# Nanobody variants against a thioredoxin-like [2Fe-2S] ferredoxin

The surface covered by the nanobody comprised a helical stretch, neighbouring strands and adjoining loops of the thioredoxin-like [2Fe-2S] ferredoxin from Eubacterium. All structures and judgements of binding described here came from computation, and none was measured in an experiment.

Target sequence: MKEIKICIGSACHVRGSYNVVEKFKDVVAARGLEDEVELVGSFCMDTCSDGVAVKYGDTIYNVKIDEVEAVLDEIMETN

Starting nanobody: QLQLVESGGGLVQAGGSLRLSCTASGFADYMGWFRQGPGKEREFVASIVVELDLPQYADSVKGRFTISRDNAKNTLYLQMNSLKSEDTAVYYCAAGDEYNVPREEDYDYWGKGTRVTVSS

The two are predicted to dock like this:
């Protein structure tokens, strides 16, 4: 089970974070990854300057909604 | 305005399980569980962003506790598995109308708490 942490704190624009979360959910469902990926909220990491902070393992991504698919692809290729 | 009523606390042996419930009188943007152990400050346990059904957990309970919500019943649940003596505390349900979780100062409404005792 891969855990993807998405920043939902007030330091990020909250509605932008909700859109990124919804996009992640849609892509996970469309690819049938519900049994492999767990999406969780995270206390803000103060890295939301150009996108929504998304953490997997030790890596932090700044994710715009159109980058969600590419970020998920990268995460699914990491063991 | 918003009233929260916890239930489900009790005495349980280490390694056991317990499910807490919190019934809310209305809607909130986020809900969560906090706990206060003997002689300790109140600490965050878990929260959920209601609109997204998106959980967040303290590191000390990750993998053992599961937060969930029944929107039709306005009820928040905390399923606690693999309980340890350090989980002994009064557990409080909390709710707020802002999008910023899990900070304690962001929760405007609090229940009276339900006691959980984990014996060894």
């Amino acid at each position: 089970m891969k855990e993807i942490k998405i920043c939902i704190g007030s330091a990020c624009h909250v509605r932008g974070s909700y859109n990124v979360v919804e996009k992640f959910k849609d892509v996970v469902a469309a690819r049938g990854l519900e049994d492999e990926v767990e999406l969780v909220g995270s206390f803000c990491m103060d890295t939301c300057s150009d996108g929504v902070a998304v953490k997997y393992g030790d890596t932090i991504y700044n994710v715009k909604i159109d980058e969600v698919e590419a970020v998920l692809d990268e995460i699914m290729e990491t063991n | 305005q918003l009233q929260l009523v916890e239930s489900g606390g009790g005495l349980v042996q280490a390694g056991g399980s317990l499910r807490l419930s919190c019934t809310a009188s209305g809607f909130a943007d986020y809900m969560g569980w906090f706990r206060q152990g003997p002689g300790k400050e109140r600490e965050f346990v878990a929260s959920i962003v209601v609109e997204l059904d998106l959980p967040q957990y303290a590191d000390s309970v990750k993998g053992r506790f599961t937060i969930s919500r029944d929107n039709a019943k306005n009820t928040l649940y905390l399923q606690m598995n693999s309980l340890k003596s350090e989980d002994t505390a009064v557990y409080y349900c909390a709710a707020g109308d802002e999008y910023n979780v899990p900070r304690e100062e962001d929760y405007d409404y609090w229940g009276k708490g339900t006691r959980v005792t984990v014996s060894s």

On the target, His13, Ser17, Tyr18, Val21, Glu22 and Lys25 formed the helical part of the site. Lys5 and Leu39 to Ser42 lay in strands, and Ile8, Gly9 and Phe43 in loops. Numbering runs sequentially along each chain, without an antibody scheme. Every mutation was made in the nanobody, and each variant was compared with the baseline, the best design up to that point.

## Val49Thr and Leu52Phe

Threonine in place of Val49 and phenylalanine in place of Leu52, in the region of the second binding loop, decreased predicted affinity. Neither this variant nor the starting design could be placed reliably on the target, so contacts offered no explanation.

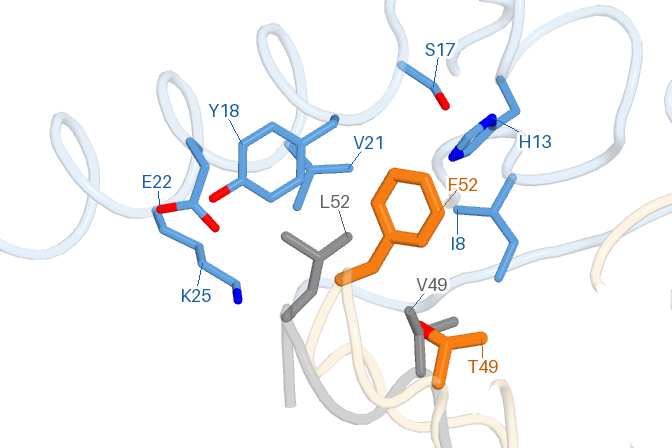
Thr49 and Phe52 are shown near target Tyr18, Val21 and Glu22, with old side chains gray, new ones orange and target residues blue. Throughout, dashed lines are the polar contacts of just the one model drawn; the description keeps to bonds found in a majority of the models.

## Leu52Trp and Leu54His

Tryptophan in place of Leu52, with histidine in place of Leu54, was predicted to be harmful. Exchanging both leucines for rings left the binding mode uncertain, and the starting design remained the baseline.

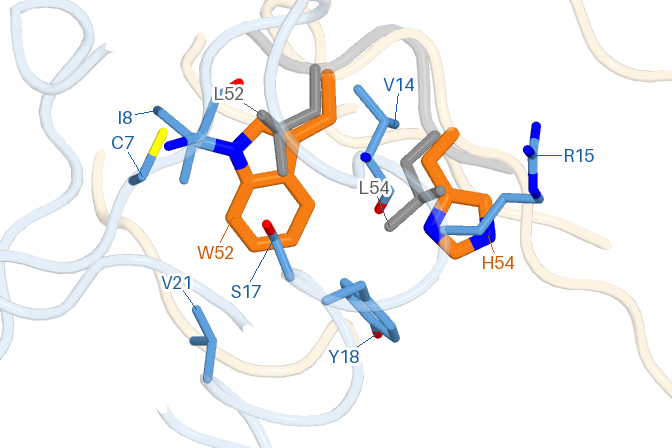
Trp52 and His54 appear with target Ile8, Tyr18 and Val21, the old binder overlaid on the new pose.

## Glu51Arg and Asn100Val

With arginine in place of Glu51 and valine in place of Asn100, predicted affinity increased. A credible complex emerged in which Arg51 lay against target Tyr18, while Val100, in the third binding loop, had no consistent partner. Reversing the charge may have suited the nearby target Glu22, although neither mutation was tested alone. Both were carried forward.

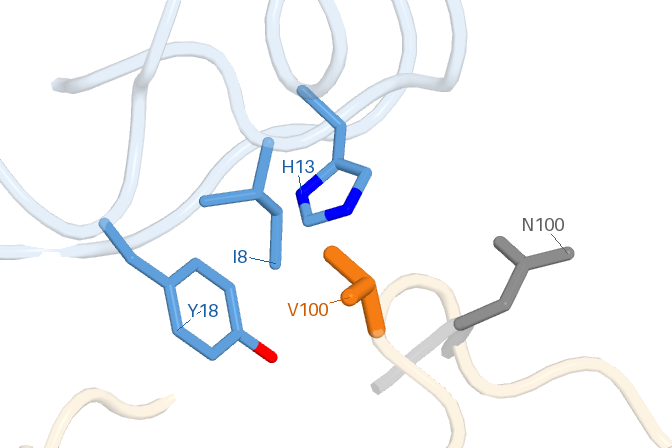
Valine in place of Asn100 appears with target Ile8, His13 and Tyr18, the old binder overlaid on the new pose.

## Ser47Trp

Tryptophan in place of Ser47 lowered predicted affinity. The serine had only grazed target Phe43, and the variant lost its defined placement, suggesting that there was too little room for an indole ring.

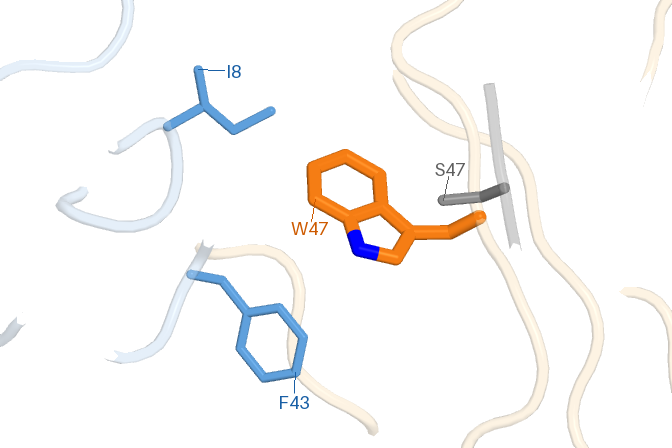
Tryptophan in place of Ser47 is shown with target Ile8 and Phe43.

## Val49Asp and Gln56Tyr

Aspartate in place of Val49 and tyrosine in place of Gln56 were predicted to be very harmful. Val49 had rested against target Tyr18, and Gln56 against target Ile8, Gly41 and Phe43. No reliable complex remained, perhaps because charge and bulk had entered a largely nonpolar patch.

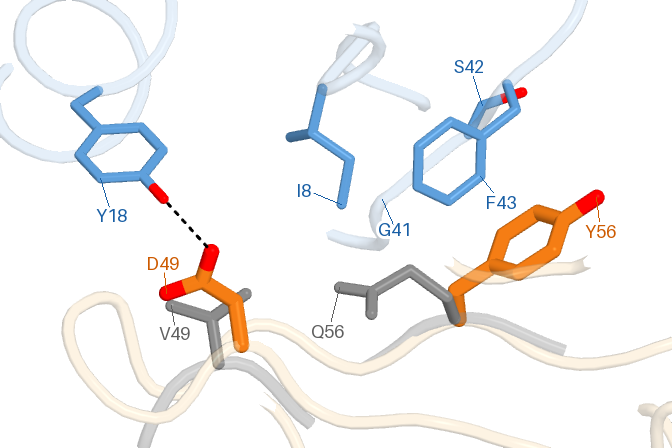
The new Asp49 and Tyr56 are shown with target Ile8, Tyr18 and Phe43.

## Asp53Phe and Val100Lys

Predicted affinity fell with phenylalanine in place of Asp53 and lysine in place of Val100. Asp53 had scarcely reached target Lys25 and Val100 had lacked a stable contact, so the old contacts did little to explain why the variant's placement became uncertain.

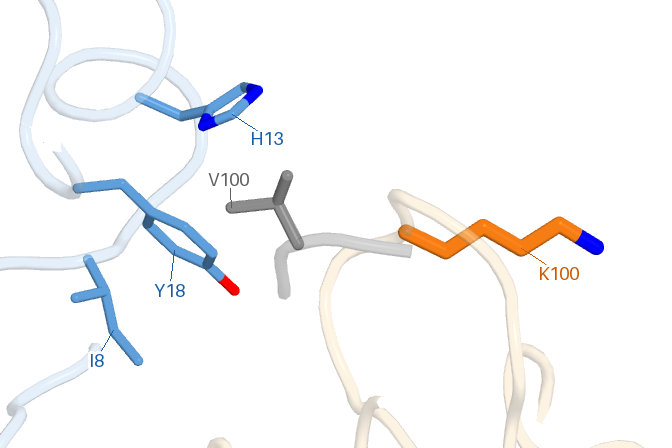
Lysine in place of Val100 appears with target Ile8, His13 and Tyr18, the variant overlaid on the earlier pose.

## Glu98Gly

Glycine in place of Glu98 was predicted to be helpful and entered the baseline. Neither residue held a steady contact, and the packing of Val101 against target Gly9 and of Pro102 against target Phe43 disappeared. The contacts therefore did not explain the gain, which may have reflected loop flexibility or the removal of a charge.

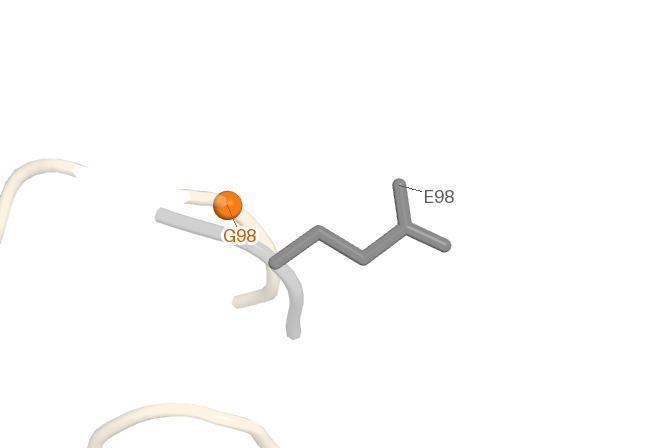
Glycine in place of Glu98 is shown, with no target residue near enough to draw.

## Leu52Tyr and Pro55Tyr

Tyrosines in place of Leu52 and Pro55 sharply decreased predicted affinity. Leu52 had lain against target Tyr18, Val21 and Glu22, its backbone hydrogen-bonded to Lys25, while Pro55 had shared a backbone hydrogen bond with target Gly41. The variant had no dependable binding mode, possibly because the larger rings disturbed this fit.

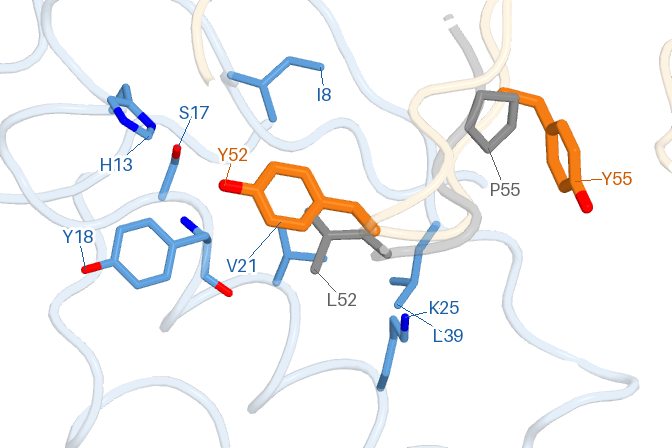
The new Tyr52 and Tyr55 are shown with target Tyr18, Val21, Lys25 and Leu39.

## Leu54Val and Arg103Phe

Valine in place of Leu54, with phenylalanine in place of Arg103, was predicted to be strongly harmful. Leu54 had spanned target Ile8, Val21, Leu39, Val40 and Gly41, and Arg103 had met target Phe43. The variant could not be positioned with confidence. Valine may have been too short to bridge helix and strand, but its effect was not isolated.

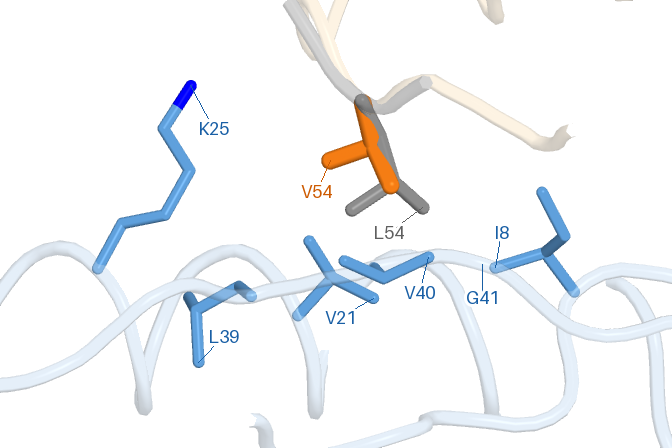
Valine in place of Leu54 is shown with target Ile8, Val21 and Leu39.

## Asp53Glu and Arg103Tyr

Glutamate in place of Asp53 and tyrosine in place of Arg103 greatly increased predicted affinity, and both were kept. Residue 53 still only brushed target Lys25, and Tyr103 gave up the contact with target Phe43. Elsewhere, Arg51 gained a salt bridge to target Glu22, Pro55 met target Val40, and Tyr99 met target His13. The benefit thus appeared to be indirect.

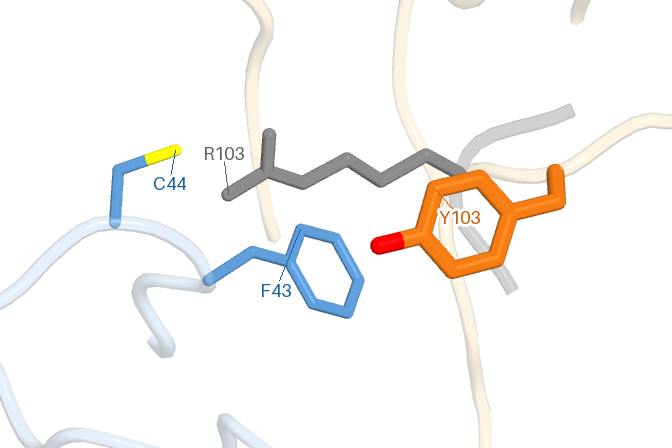
Tyrosine in place of Arg103 is shown with target Phe43 and Cys44.

## Leu52His and Tyr99Ala

A large fall in predicted affinity followed histidine in place of Leu52 and alanine in place of Tyr99. Leu52 had covered the target helix, while Tyr99 had touched target Ile8, His13 and Tyr18 and hydrogen-bonded to Ser17 and the Ile8 backbone. No convincing complex survived, plausibly because nonpolar packing was weakened at both positions.

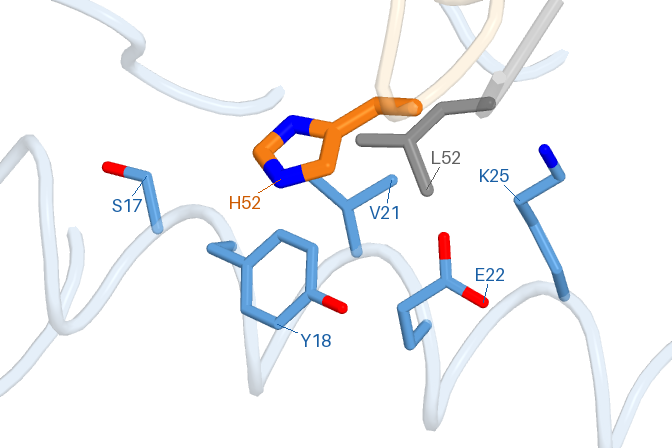
Histidine in place of Leu52 is shown with target Tyr18, Val21 and Glu22.

## Glu53Tyr and Pro102Trp

Tyrosine in place of Glu53 and tryptophan in place of Pro102 were predicted to do considerable harm. Residue 53 stayed marginal to target Lys25. Whereas proline had touched only target Phe43, tryptophan also reached Ser42 and Ile8, hydrogen-bonding to the latter's backbone. However, nanobody Phe44 and Gln56 lost target Phe43, suggesting that the new ring displaced more useful contacts.

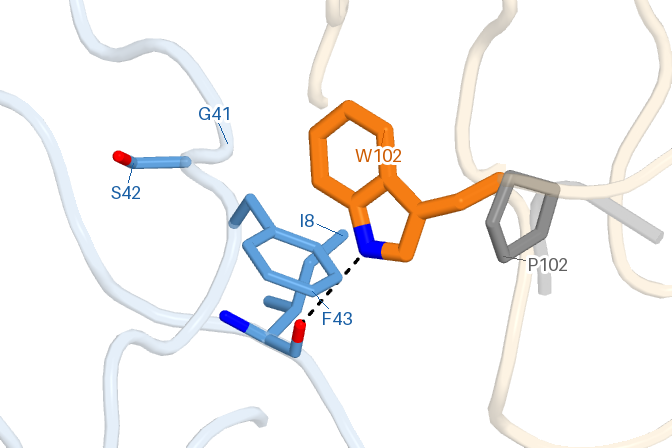
Tryptophan in place of Pro102 is shown with target Ile8, Ser42 and Phe43.

## Glu53Asp and Val101Ser

Aspartate in place of Glu53, a reversion, and serine in place of Val101 raised predicted affinity and gave the next baseline. The two positions kept their glancing contacts with target Lys25 and Phe43, respectively, leaving the improvement unexplained.

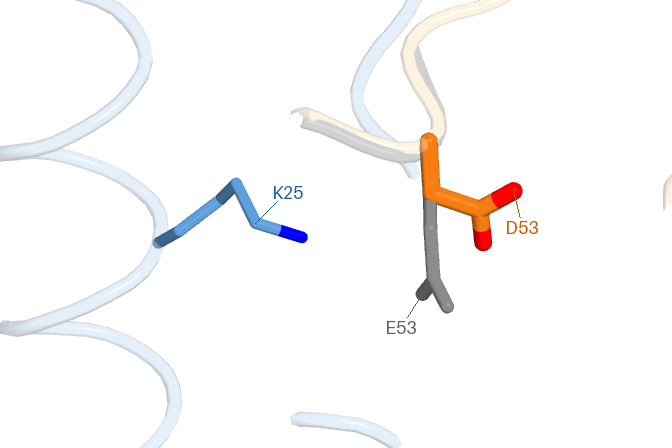
Aspartate in place of Glu53 is shown with target Lys25.

## Gln56Tyr and Val100Met

With tyrosine in place of Gln56 and methionine in place of Val100, predicted affinity decreased. Residue 56 exchanged target Ile8 for Ser42. Methionine kept the contacts valine had by then acquired, a backbone hydrogen bond to target Tyr18 and packing against Phe43, and both Met100 and Leu54 gained target Ile8. Losses may have outweighed these gains: Phe44 left target Phe43, Tyr57 left target Val40, and Tyr99 lost its hydrogen bond to target Ile8.

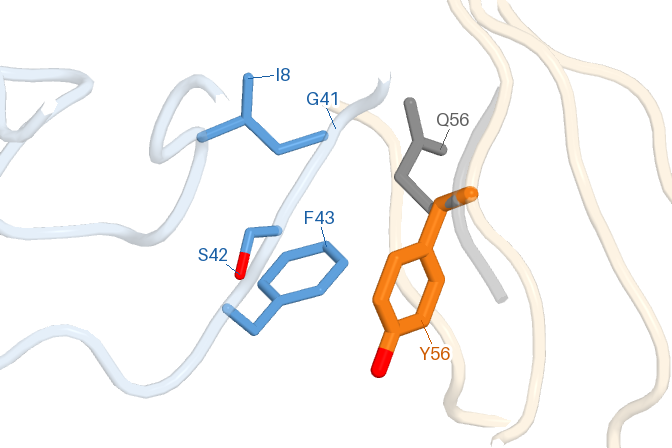
Tyrosine in place of Gln56 is shown with target Ile8, Gly41, Ser42 and Phe43.

## Val49Asp

Aspartate in place of Val49, this time alone, was predicted to be very harmful. It preserved the contact with target Tyr18 and added a hydrogen bond, but Tyr99 lost both its packing and its bond to target Ile8. One hydrogen bond probably could not repay these losses and the cost of stripping water from a carboxylate.

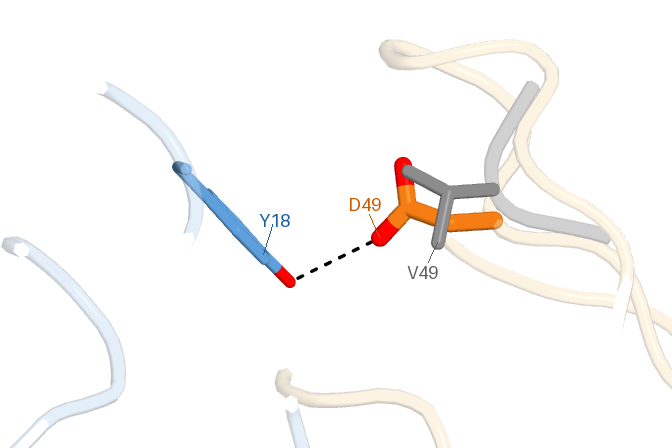
Aspartate in place of Val49 is shown with target Tyr18.

## Asp53Leu and Tyr99Arg

Leucine in place of Asp53 and arginine in place of Tyr99 were predicted to be essentially harmless, and the baseline stayed unchanged. Leu53 lost the faint contact with target Lys25. Arg99 gave up target Ile8 and Tyr18 but kept His13 and reached Ser10, while Val100 picked up target Ile8, which may have compensated.

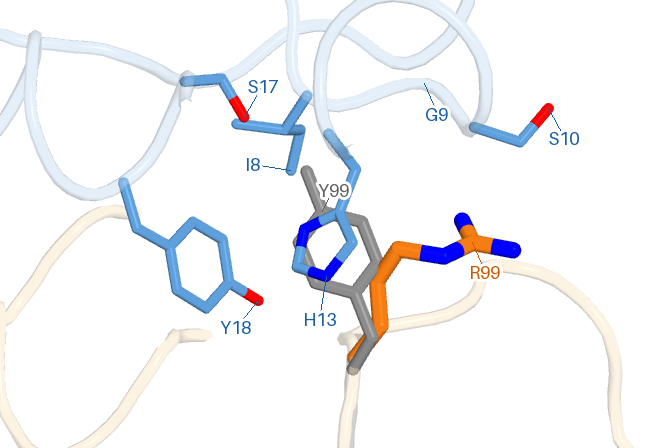
Arginine in place of Tyr99 is shown with target Ile8, Ser10, His13 and Tyr18.

## Pro55Lys and Gln56Tyr

Predicted affinity dropped steeply with lysine in place of Pro55 and tyrosine in place of Gln56. The backbone bond to target Gly41 persisted and Tyr56 added target Ser42, but residues 55 and 57 both lost target Val40. Tyr99 gained target Val14 while losing His13 and its bond to Ile8. Proline's rigid ring may have helped to seat this segment along the strand.

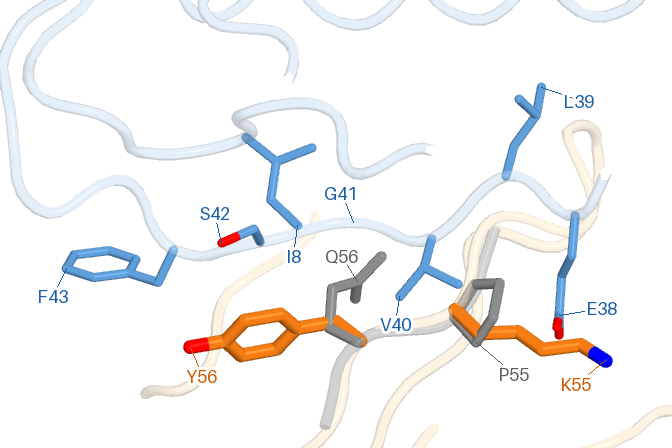
The new Lys55 and Tyr56 are shown with target Val40, Gly41 and Phe43.

## Gln56Tyr and Tyr99Asp

Tyrosine in place of Gln56, with aspartate in place of Tyr99, greatly decreased predicted affinity. Residue 56 traded target Ile8 for Ser42, and Asp99 touched only target Val14. Although Leu54 and Val100 gained target Ile8, Phe44 lost target Phe43, and Pro55 and Tyr57 lost target Val40, suggesting a poorer fit along the strand.

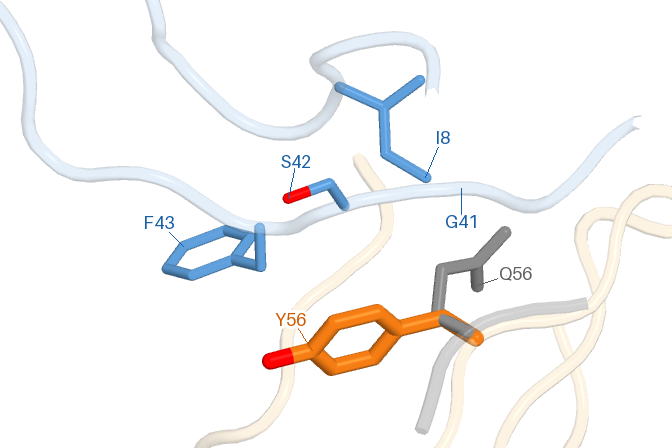
Tyrosine in place of Gln56 appears beside target Ile8, Gly41, Ser42 and Phe43.

## The resulting design and the target's preferences

The best design carried Arg51, Gly98, Val100, Ser101 and Tyr103, and its predicted affinity was far above that of the start. Its interface was modelled with confidence, although nanobody Lys62 lay close to the like charge of target Lys5.

Final nanobody: QLQLVESGGGLVQAGGSLRLSCTASGFADYMGWFRQGPGKEREFVASIVVRLDLPQYADSVKGRFTISRDNAKNTLYLQMNSLKSEDTAVYYCAAGDGYVSPYEEDYDYWGKGTRVTVSS

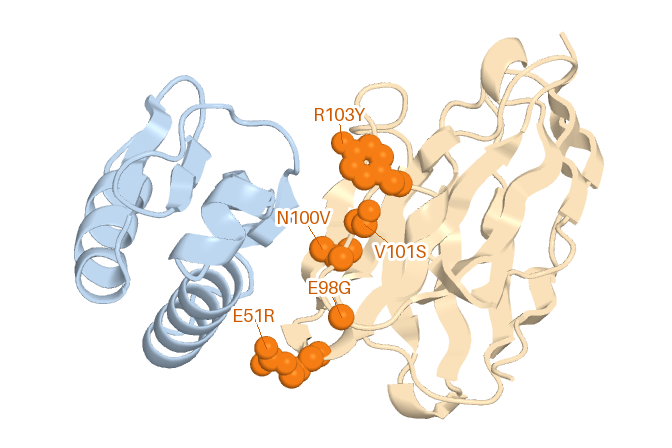
The whole complex is shown with the target pale blue, the nanobody pale orange and side chains differing from the start as orange spheres.

The predictions favored a largely nonpolar interface supported by backbone hydrogen bonds. Against the target helix, this meant aliphatic side chains at nanobody positions 49 and 52 and a positive charge at 51, opposite target Glu22. Along the strand, it meant a leucine at 54, proline at 55, glutamine at 56 and the ring of Tyr57. Nanobody Phe44, Val100 and Pro102 gathered around target Phe43, and Tyr99 linked target Ile8 to the helix, although arginine was tolerated there in one pairing.

The predictions most directly disfavored aspartate at 49 and tryptophan at 47, and preferred glycine to glutamate at 98, each tested alone. Paired mutations also argued, less firmly, against aromatic rings at 52, a shorter side chain at 54, tyrosine at 56, small residues at 99 and tryptophan at 102. Extra contacts at one position were generally not favored when they cost the established ones with target Ile8, Val40 and Phe43.